The target is the 50S ribosomal protein L7Ae from Candidatus Lokiarchaeota: MSYVDYDVPDALKNKVLDFVKNTVKKNGRIKKGMNECTKSIERSKAKLVVIASDISPAEIVMHLPPIAQEKKIPYVFVNTKAELGKAAEIHTPCSALAILEFDKSIEADFKEILKQTSNLRK

The starting binder is a nanobody, numbered sequentially rather than by an antibody scheme: QVQLQESGGGLVQAGGSLRLSCAASGGTSSLYLMGWFRQAPGKEREFVAASYRNSVFRYYADSVRGRFTISRDNAKNTVYLEMNSLKPEDTAVYYCAAARRAVPGLLSPEAYAFWGQGTQVTVSS

This is the structural model for those sequences.
């Protein structure tokens, strides 16, 4: 059962991973893991939700796209939980994360990610 | 309290079609997830299909994918299951289920707080 509801080009996946990495490096705020990601969406604190595409069983994260869409919070897929964990600078795979705050110096990158994800989900 | 009422079950020949309906009443504005489970005699209740309030997000068990279609009319607080190309293996009691919150585990009955009484579907060969 697939929870990936749109295709993300590799270039955009790489931009997203770089943005996660730079958010951490520039003392931004992220919430890692399915439970924290869910809470951040429900509380409308998340600005972007990043979801790995290789999660099994899929039901672990399959609720994230619908709740993010209902809250009008952008969500995007990357290839693997291993690479998402690495981008977030943690020692374990990361199934999903929410970006809550980021340094203004990377705001242009954020806006570009939103523009591209919006175009793909139409 | 939320109440779910199924209808549309019956007897049908293999290859035939049925449409199940489930009407929800009582506090329904908070139902994020509505779906269908089924239980054949001697078997555990199994997931069939589910639809979120935003009906773009619909999920199916592999055994019914391509044959069954779930749809939802939020104005009527009703979920439907269109069952096509029915097989004897589809014979079961079909239960409507609903959840107020978006929780993980939509394939498991434990994720759903509200249940209908069930409607029998019998597919003869």
């Amino acid at each position: 059962m697939s929870y990936v509801d749109y295709d993300v080009p590799d270039a955009l996946k790489n931009k997203v991973l770089d943005f996660v990495k730079n958010t951490v490096k520039k003392n931004g705020r992220i919430k890692k893991g399915m439970n924290e990601c869910t809470k951040s969406i429900e509380r409308s604190k998340a600005k972007l939700v990043v979801i790995a595409s290789d999660i099994s069983p899929a039901e672990i994260v399959m609720h994230l796209p619908p709740i993010a869409q209902e809250k009008k919070i952008p969500y995007v897929f990357v290839n693997t939980k291993a690479e998402l964990g690495k981008a977030a600078e943690i020692h374990t795979p990361c199934s999903a994360l929410a970006i809550l705050e980021f340094d203004k110096s990377i705001e242009a990158d954020f806006k570009e990610i939103l523009k591209q994800t919006s175009n793909l989900r139409k | 309290q939320v109440q779910l009422q199924e209808s549309g079950g019956g007897l049908v020949q293999a290859g035939g079609s049925l449409r199940l309906s489930c009407a929800a009443s009582g506090g329904t504005s908070s139902l994020y997830l509505m779906g269908w489970f089924r239980q054949a005699p001697g078997k555990e209740r199994e997931f069939v299909a589910a639809s979120y309030r935003n009906s773009v997000f619909r999920y199916y068990a592999d055994s019914v994918r391509g044959r069954f279609t779930i749809s939802r009319d939020n104005a009527k607080n009703t979920v439907y299951l269109e069952m096509n190309s029915l097989k004897p293996e589809d014979t079961a009691v079909y239960y409507c289920a609903a959840a107020r919150r978006a929780v993980p585990g939509l394939l498991s009955p434990e994720a759903y707080a509200f249940w209908g009484q069930g409607t029998q579907v019998t597919v003869s060969s």

The site is mostly helical, with the target's Met34, Ile60, Met62, Pro65 and Pro66 offering nonpolar surface among its acidic Glu42, Glu59 and Glu70. All structures and binding effects here are computed, not measured. Each variant is compared with the parent sequence, the best design up to that point, and edits always refer to the binder.

Are Tyr59Met, Leu106Phe and Leu107Phe together a neutral change for binding?

Prediction: No, they are highly detrimental. In the parent, Tyr59 of CDR2 rests against the target's Met1 and Met62 and hydrogen-bonds to the Met62 backbone, while the two CDR3 leucines cover the target's Met62, Met1 and Glu59. Methionine cannot replace that hydroxyl, and the phenylalanines may crowd the patch, but the variant has no reliable pose to confirm either idea.

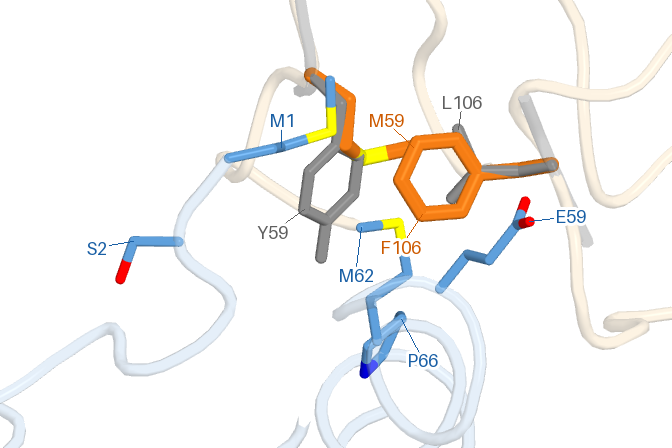
Tyr59Met and Leu106Phe are overlaid on the parent's pose near the target's Met1, Glu59 and Met62, with old side chains gray, new ones orange and target residues blue. In every panel, a dashed line is a polar contact in that particular model; the text counts only contacts that most of the models share.

What do Asn54Ser, Ala102Val and Pro104Tyr do to the strength of the complex?

Prediction: Nothing notable. In CDR2, Ser54 hydrogen-bonds to the target's Gln69, which asparagine only brushed. In CDR3, Val102 grazes less of the target than alanine did, and Tyr104 keeps proline's contact with the target's Met34 but loses His63. Gains and losses may cancel, and the parent stays.

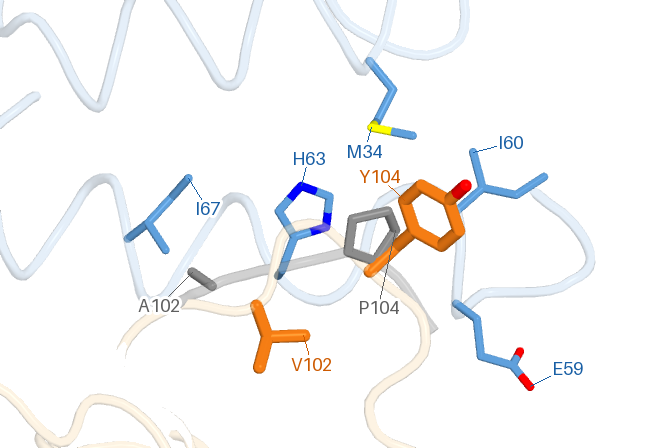
Pro104Tyr and Ala102Val appear with the target's Met34, His63 and Ile67.

Should I expect Tyr32Met and Phe57Ser to leave binding intact, or change it?

Prediction: Change it, for the worse. Tyr32 of CDR1 lies against the target's Glu70, and Phe57 of CDR2 against its Pro65, Pro66 and Gln69. The variant's placement is uncertain, but aromatic rings pack well on prolines, and serine probably leaves that surface bare.

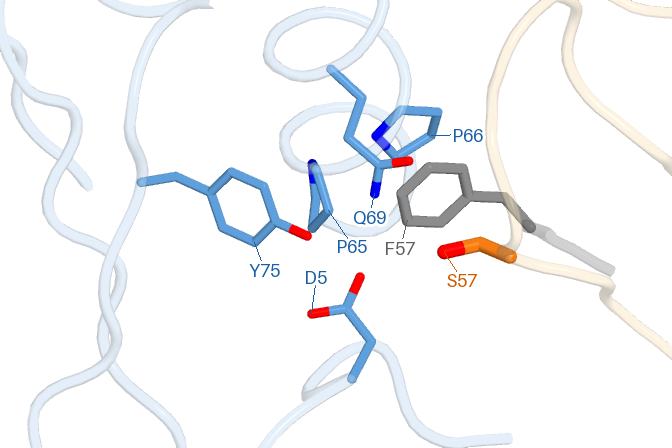
Phe57Ser appears with the target's Pro65, Pro66 and Gln69.

Would the binder bind better or worse after Phe57Tyr and Val103Pro?

Prediction: Worse, apparently. Tyrosine keeps the ring that meets the target's prolines, and Val103 of CDR3 only skims the target's His63, so the parent's contacts offer little explanation. With no dependable pose, the added hydroxyl and a stiffer loop both remain suspects.

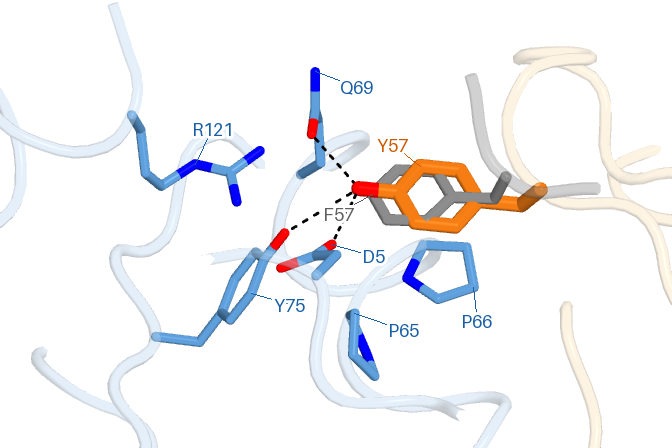
Phe57Tyr appears with the target's Asp5, Pro65, Pro66 and Tyr75.

Is binding preserved in the variant with Tyr59His, Pro104Leu and Gly105Phe?

Prediction: No, it is greatly reduced. Histidine may be too short to reach the target's Met62 backbone, and leucine lacks the rigidity of the proline lying on the target's Met34 and His63. Gly105 in CDR3 hardly meets the target's Glu59, and where its replacement would sit is unresolved.

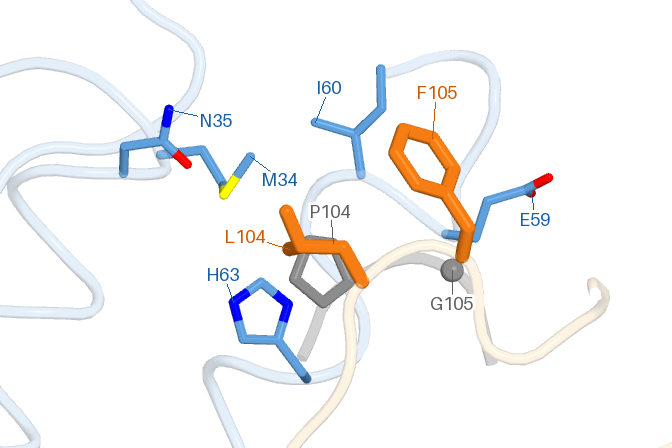
Pro104Leu and Gly105Phe appear with the target's Met34, Glu59, Ile60 and His63.

Is combining Tyr59Arg with Pro104Leu neutral for binding?

Prediction: No, it is strongly detrimental, and no convincing pose emerges. Arginine puts a flexible, charged chain where a ring covered two target methionines. Since Pro104Tyr was tolerated in combination, Tyr59 is the likelier sensitive position, though Leu104 is not cleared.

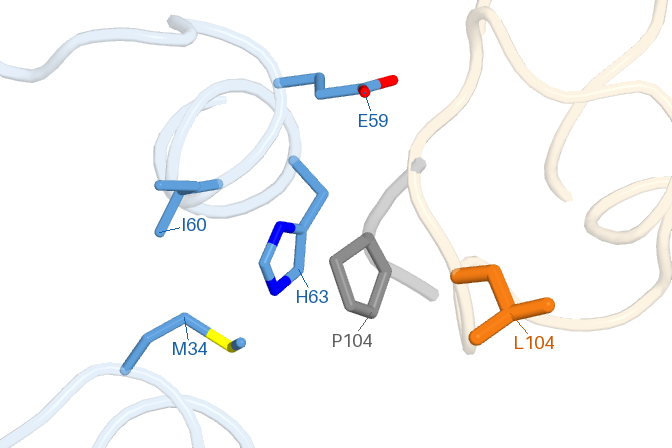
Pro104Leu is overlaid on the parent's pose beside the target's Met34, Ile60 and His63.

What do Phe57Ser, Gly105Tyr and Ser108Arg do to the strength of the complex?

Prediction: They weaken it. Gly105 and Ser108 of CDR3 only graze the target's Glu59, so they have little contact to lose. The new pose is unreliable, but removing the ring from the target's prolines again is a plausible cause.

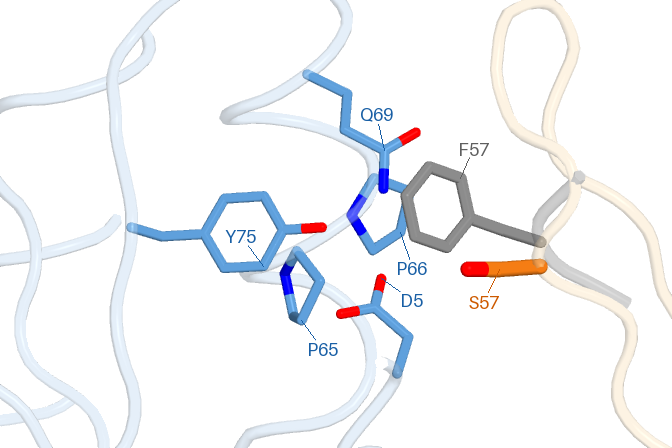
Phe57Ser is shown near the target's Asp5, Pro65 and Pro66.

Should I expect Tyr32Gly, Pro104Asp and Leu106Gly to leave binding intact, or change it?

Prediction: Change it, much for the worse. The glycines remove side chains that met the target's Glu70 and Met62, and aspartate brings a negative charge to the target's Met34, not far from Glu59. Lost packing and a looser CDR3 could both contribute, although no trustworthy pose shows this.

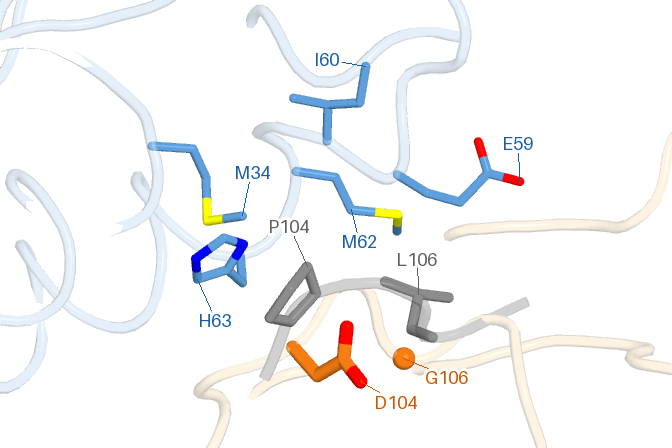
Pro104Asp and Leu106Gly appear with the target's Met34, Glu59, Met62 and His63.

Would the binder bind better or worse after Tyr32Ser, Gly105Phe and Ser108Arg?

Prediction: Better. Ser32 hydrogen-bonds to the target's Glu70 where tyrosine simply packed, and the binder's Arg53 trades its salt bridge with that glutamate for a backbone hydrogen bond. Phe105 covers the target's Glu59 and Ile60 and bonds backbone to backbone with Glu59, which also forms a salt bridge with Arg108. Two marginal positions now make real contacts, suggesting that the earlier losses involving Gly105Phe and Ser108Arg came from their companion edits. All three edits enter the parent sequence.

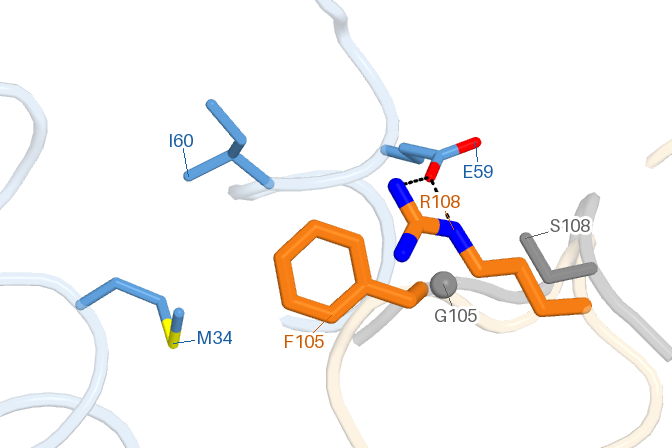
Gly105Phe and Ser108Arg appear with the target's Met34, Glu59 and Ile60.

Is binding preserved in the variant with Ser55Pro and Leu106Pro?

Prediction: Preserved and improved. Pro55 in CDR2 gives up serine's contacts with the target's Pro66 and Gln69, but the binder's Asn54 takes over the hydrogen bond to Gln69. Pro106 keeps leucine's contact with the target's Met62 and drops His63. Several contacts with the target's Glu70 also go, so contacts alone do not explain the gain; the prolines may hold the loops in a suitable shape. Both are carried forward.

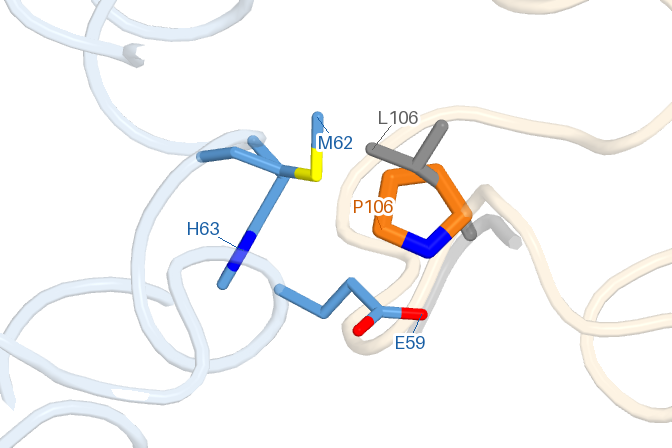
Leu106Pro appears with the target's Glu59, Met62 and His63.

Are Phe57Leu and Tyr59Arg neutral as far as binding goes?

Prediction: No, they are very detrimental. Phe57 now lies against the target's Asp5, Pro65 and Pro66, and Tyr59 still covers its Met1 and Met62. No credible pose survives the loss of both rings, hinting that leucine's hydrophobicity cannot stand in for these broad, flat surfaces.

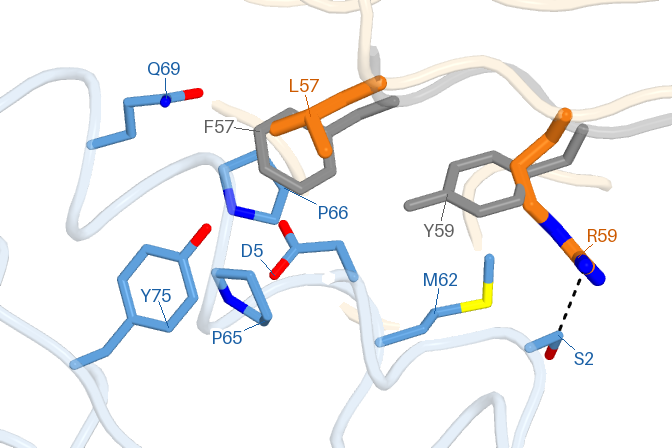
Phe57Leu and Tyr59Arg appear with the target's Asp5, Met62, Pro65 and Pro66.

What do Phe57Gln and Tyr59Asp do to the strength of the complex?

Prediction: They weaken it sharply, leaving the pose undetermined. Polar side chains probably suit the target's prolines and methionines poorly, and an acid is no better a replacement for Tyr59 than the base was in its variants.

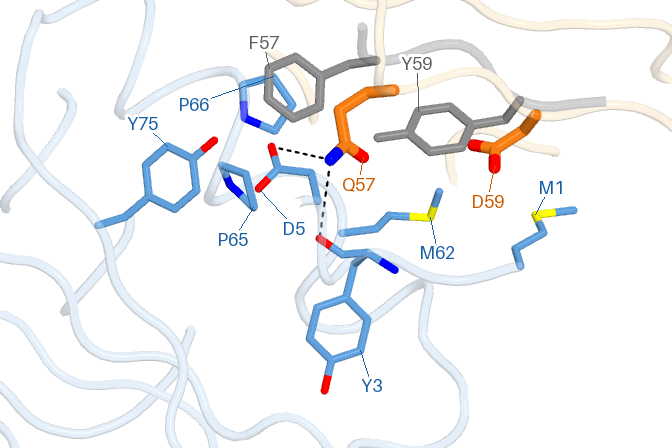
Phe57Gln and Tyr59Asp appear with the target's Met1, Met62, Pro65 and Pro66.

Should I expect Phe57Tyr and Phe105Gly to leave binding intact, or change it?

Prediction: Change it, greatly for the worse. Tyr57 stays on the target's prolines and even adds hydrogen bonds to its Asp5 and Tyr75. Gly105, however, loses the packing and backbone bond at the target's Glu59 and Ile60, and the binder's Pro104 leaves the target's Met34. The missing ring looks costly, though Phe57Tyr also featured in an earlier loss and may share the blame.

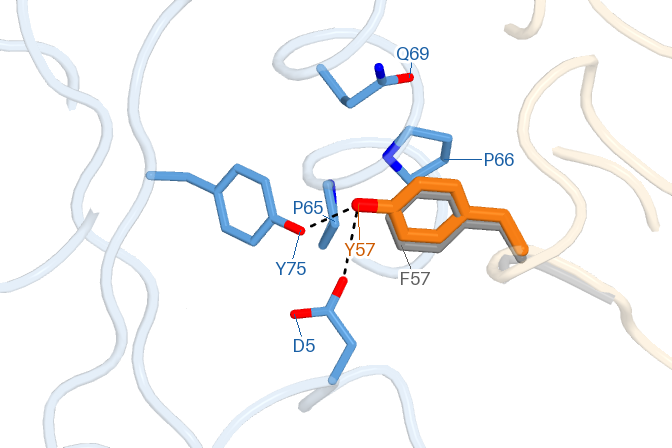
Phe57Tyr is shown among the target's Asp5, Pro65, Pro66, Gln69 and Tyr75.

Would the binder bind better or worse after Tyr52Leu, Asn54Pro and Phe57Ile?

Prediction: Much worse, apparently. These CDR2 edits remove two rings from the target's Pro66 and the amide that hydrogen-bonds to its Gln69. Branched side chains may cover that surface less well, but the variant cannot be placed with confidence.

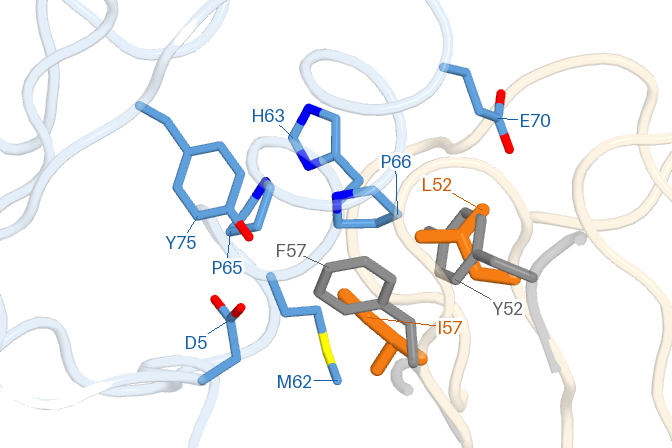
Phe57Ile and Tyr52Leu are overlaid on the parent's pose near the target's His63, Pro65 and Pro66.

Is binding preserved in the variant with Ala99Pro and Val103Arg?

Prediction: Preserved and greatly improved. Position 99 has no stable target contact before or after, and Arg103, like valine, only skims the target's His63. The changes lie elsewhere in CDR3: Ala102 gains a backbone hydrogen bond to the target's Glu42 and packs against its Ile67, Pro104 reaches the target's Ile60, and Arg101 no longer sits near the target's like-charged Lys71. The edits probably reshape the loop, and extra positive charge may suit this acidic site. Both join the parent sequence.

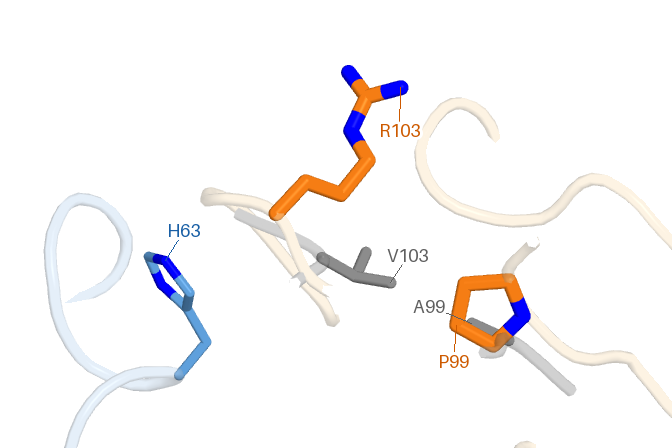
Val103Arg and Ala99Pro appear with the target's His63.

Is pairing Phe105Lys with Pro106Leu a neutral change for binding?

Prediction: No, it is severely detrimental. Lys105 keeps the backbone bond and packing with the target's Glu59 but loses the ring's contacts with its Pro57 and Ile60. Leu106 meets the target's His63 instead of Met62, and the binder's Leu107 also leaves Met62. Positive charge seems unable to make up for the lost nonpolar contact.

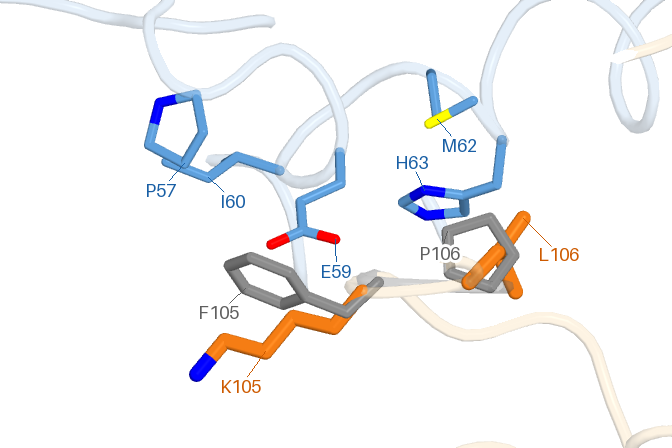
Phe105Lys and Pro106Leu appear with the target's Pro57, Glu59, Ile60, Met62 and His63.

The best design carries Tyr32Ser, Ser55Pro, Ala99Pro, Val103Arg, Gly105Phe, Leu106Pro and Ser108Arg, and is predicted to bind far better than the start, with a confidently modelled interface: QVQLQESGGGLVQAGGSLRLSCAASGGTSSLSLMGWFRQAPGKEREFVAASYRNPVFRYYADSVRGRFTISRDNAKNTVYLEMNSLKPEDTAVYYCAAPRRARPFPLRPEAYAFWGQGTQVTVSS

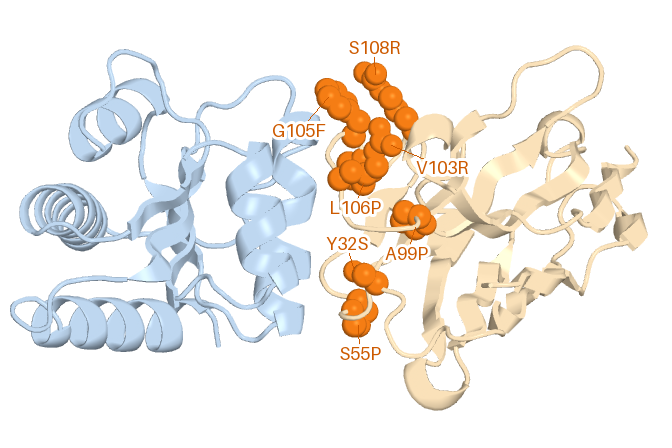
The final complex shows the target in pale blue, the binder in pale orange and the side chains that differ from the start as orange spheres.

No edit was tested alone, so the lessons are inferences. The predictions favor aromatic binder residues on the target's nonpolar patches: Tyr52 on His63 and Pro66, Phe57 on Pro65 and Pro66, Tyr59 on Met1 and Met62, and Phe105 on Pro57, Glu59 and Ile60. They favor a proline-rich CDR3, with Pro104 against the target's Met34, Ile60 and His63, and Pro106 and Leu107 against its Met62.

Around that core, they favor hydrogen-bonding partners and positive charge: the binder's Ser32 and Arg53 at the target's Glu70, Asn54 at Gln69, and the Ala102 backbone and an Arg101 salt bridge at Glu42. They disfavor replacing Phe57 or Tyr59, which always accompanied a predicted loss, giving up the ring at 105, and putting charged side chains or glycine where nonpolar packing holds the interface together.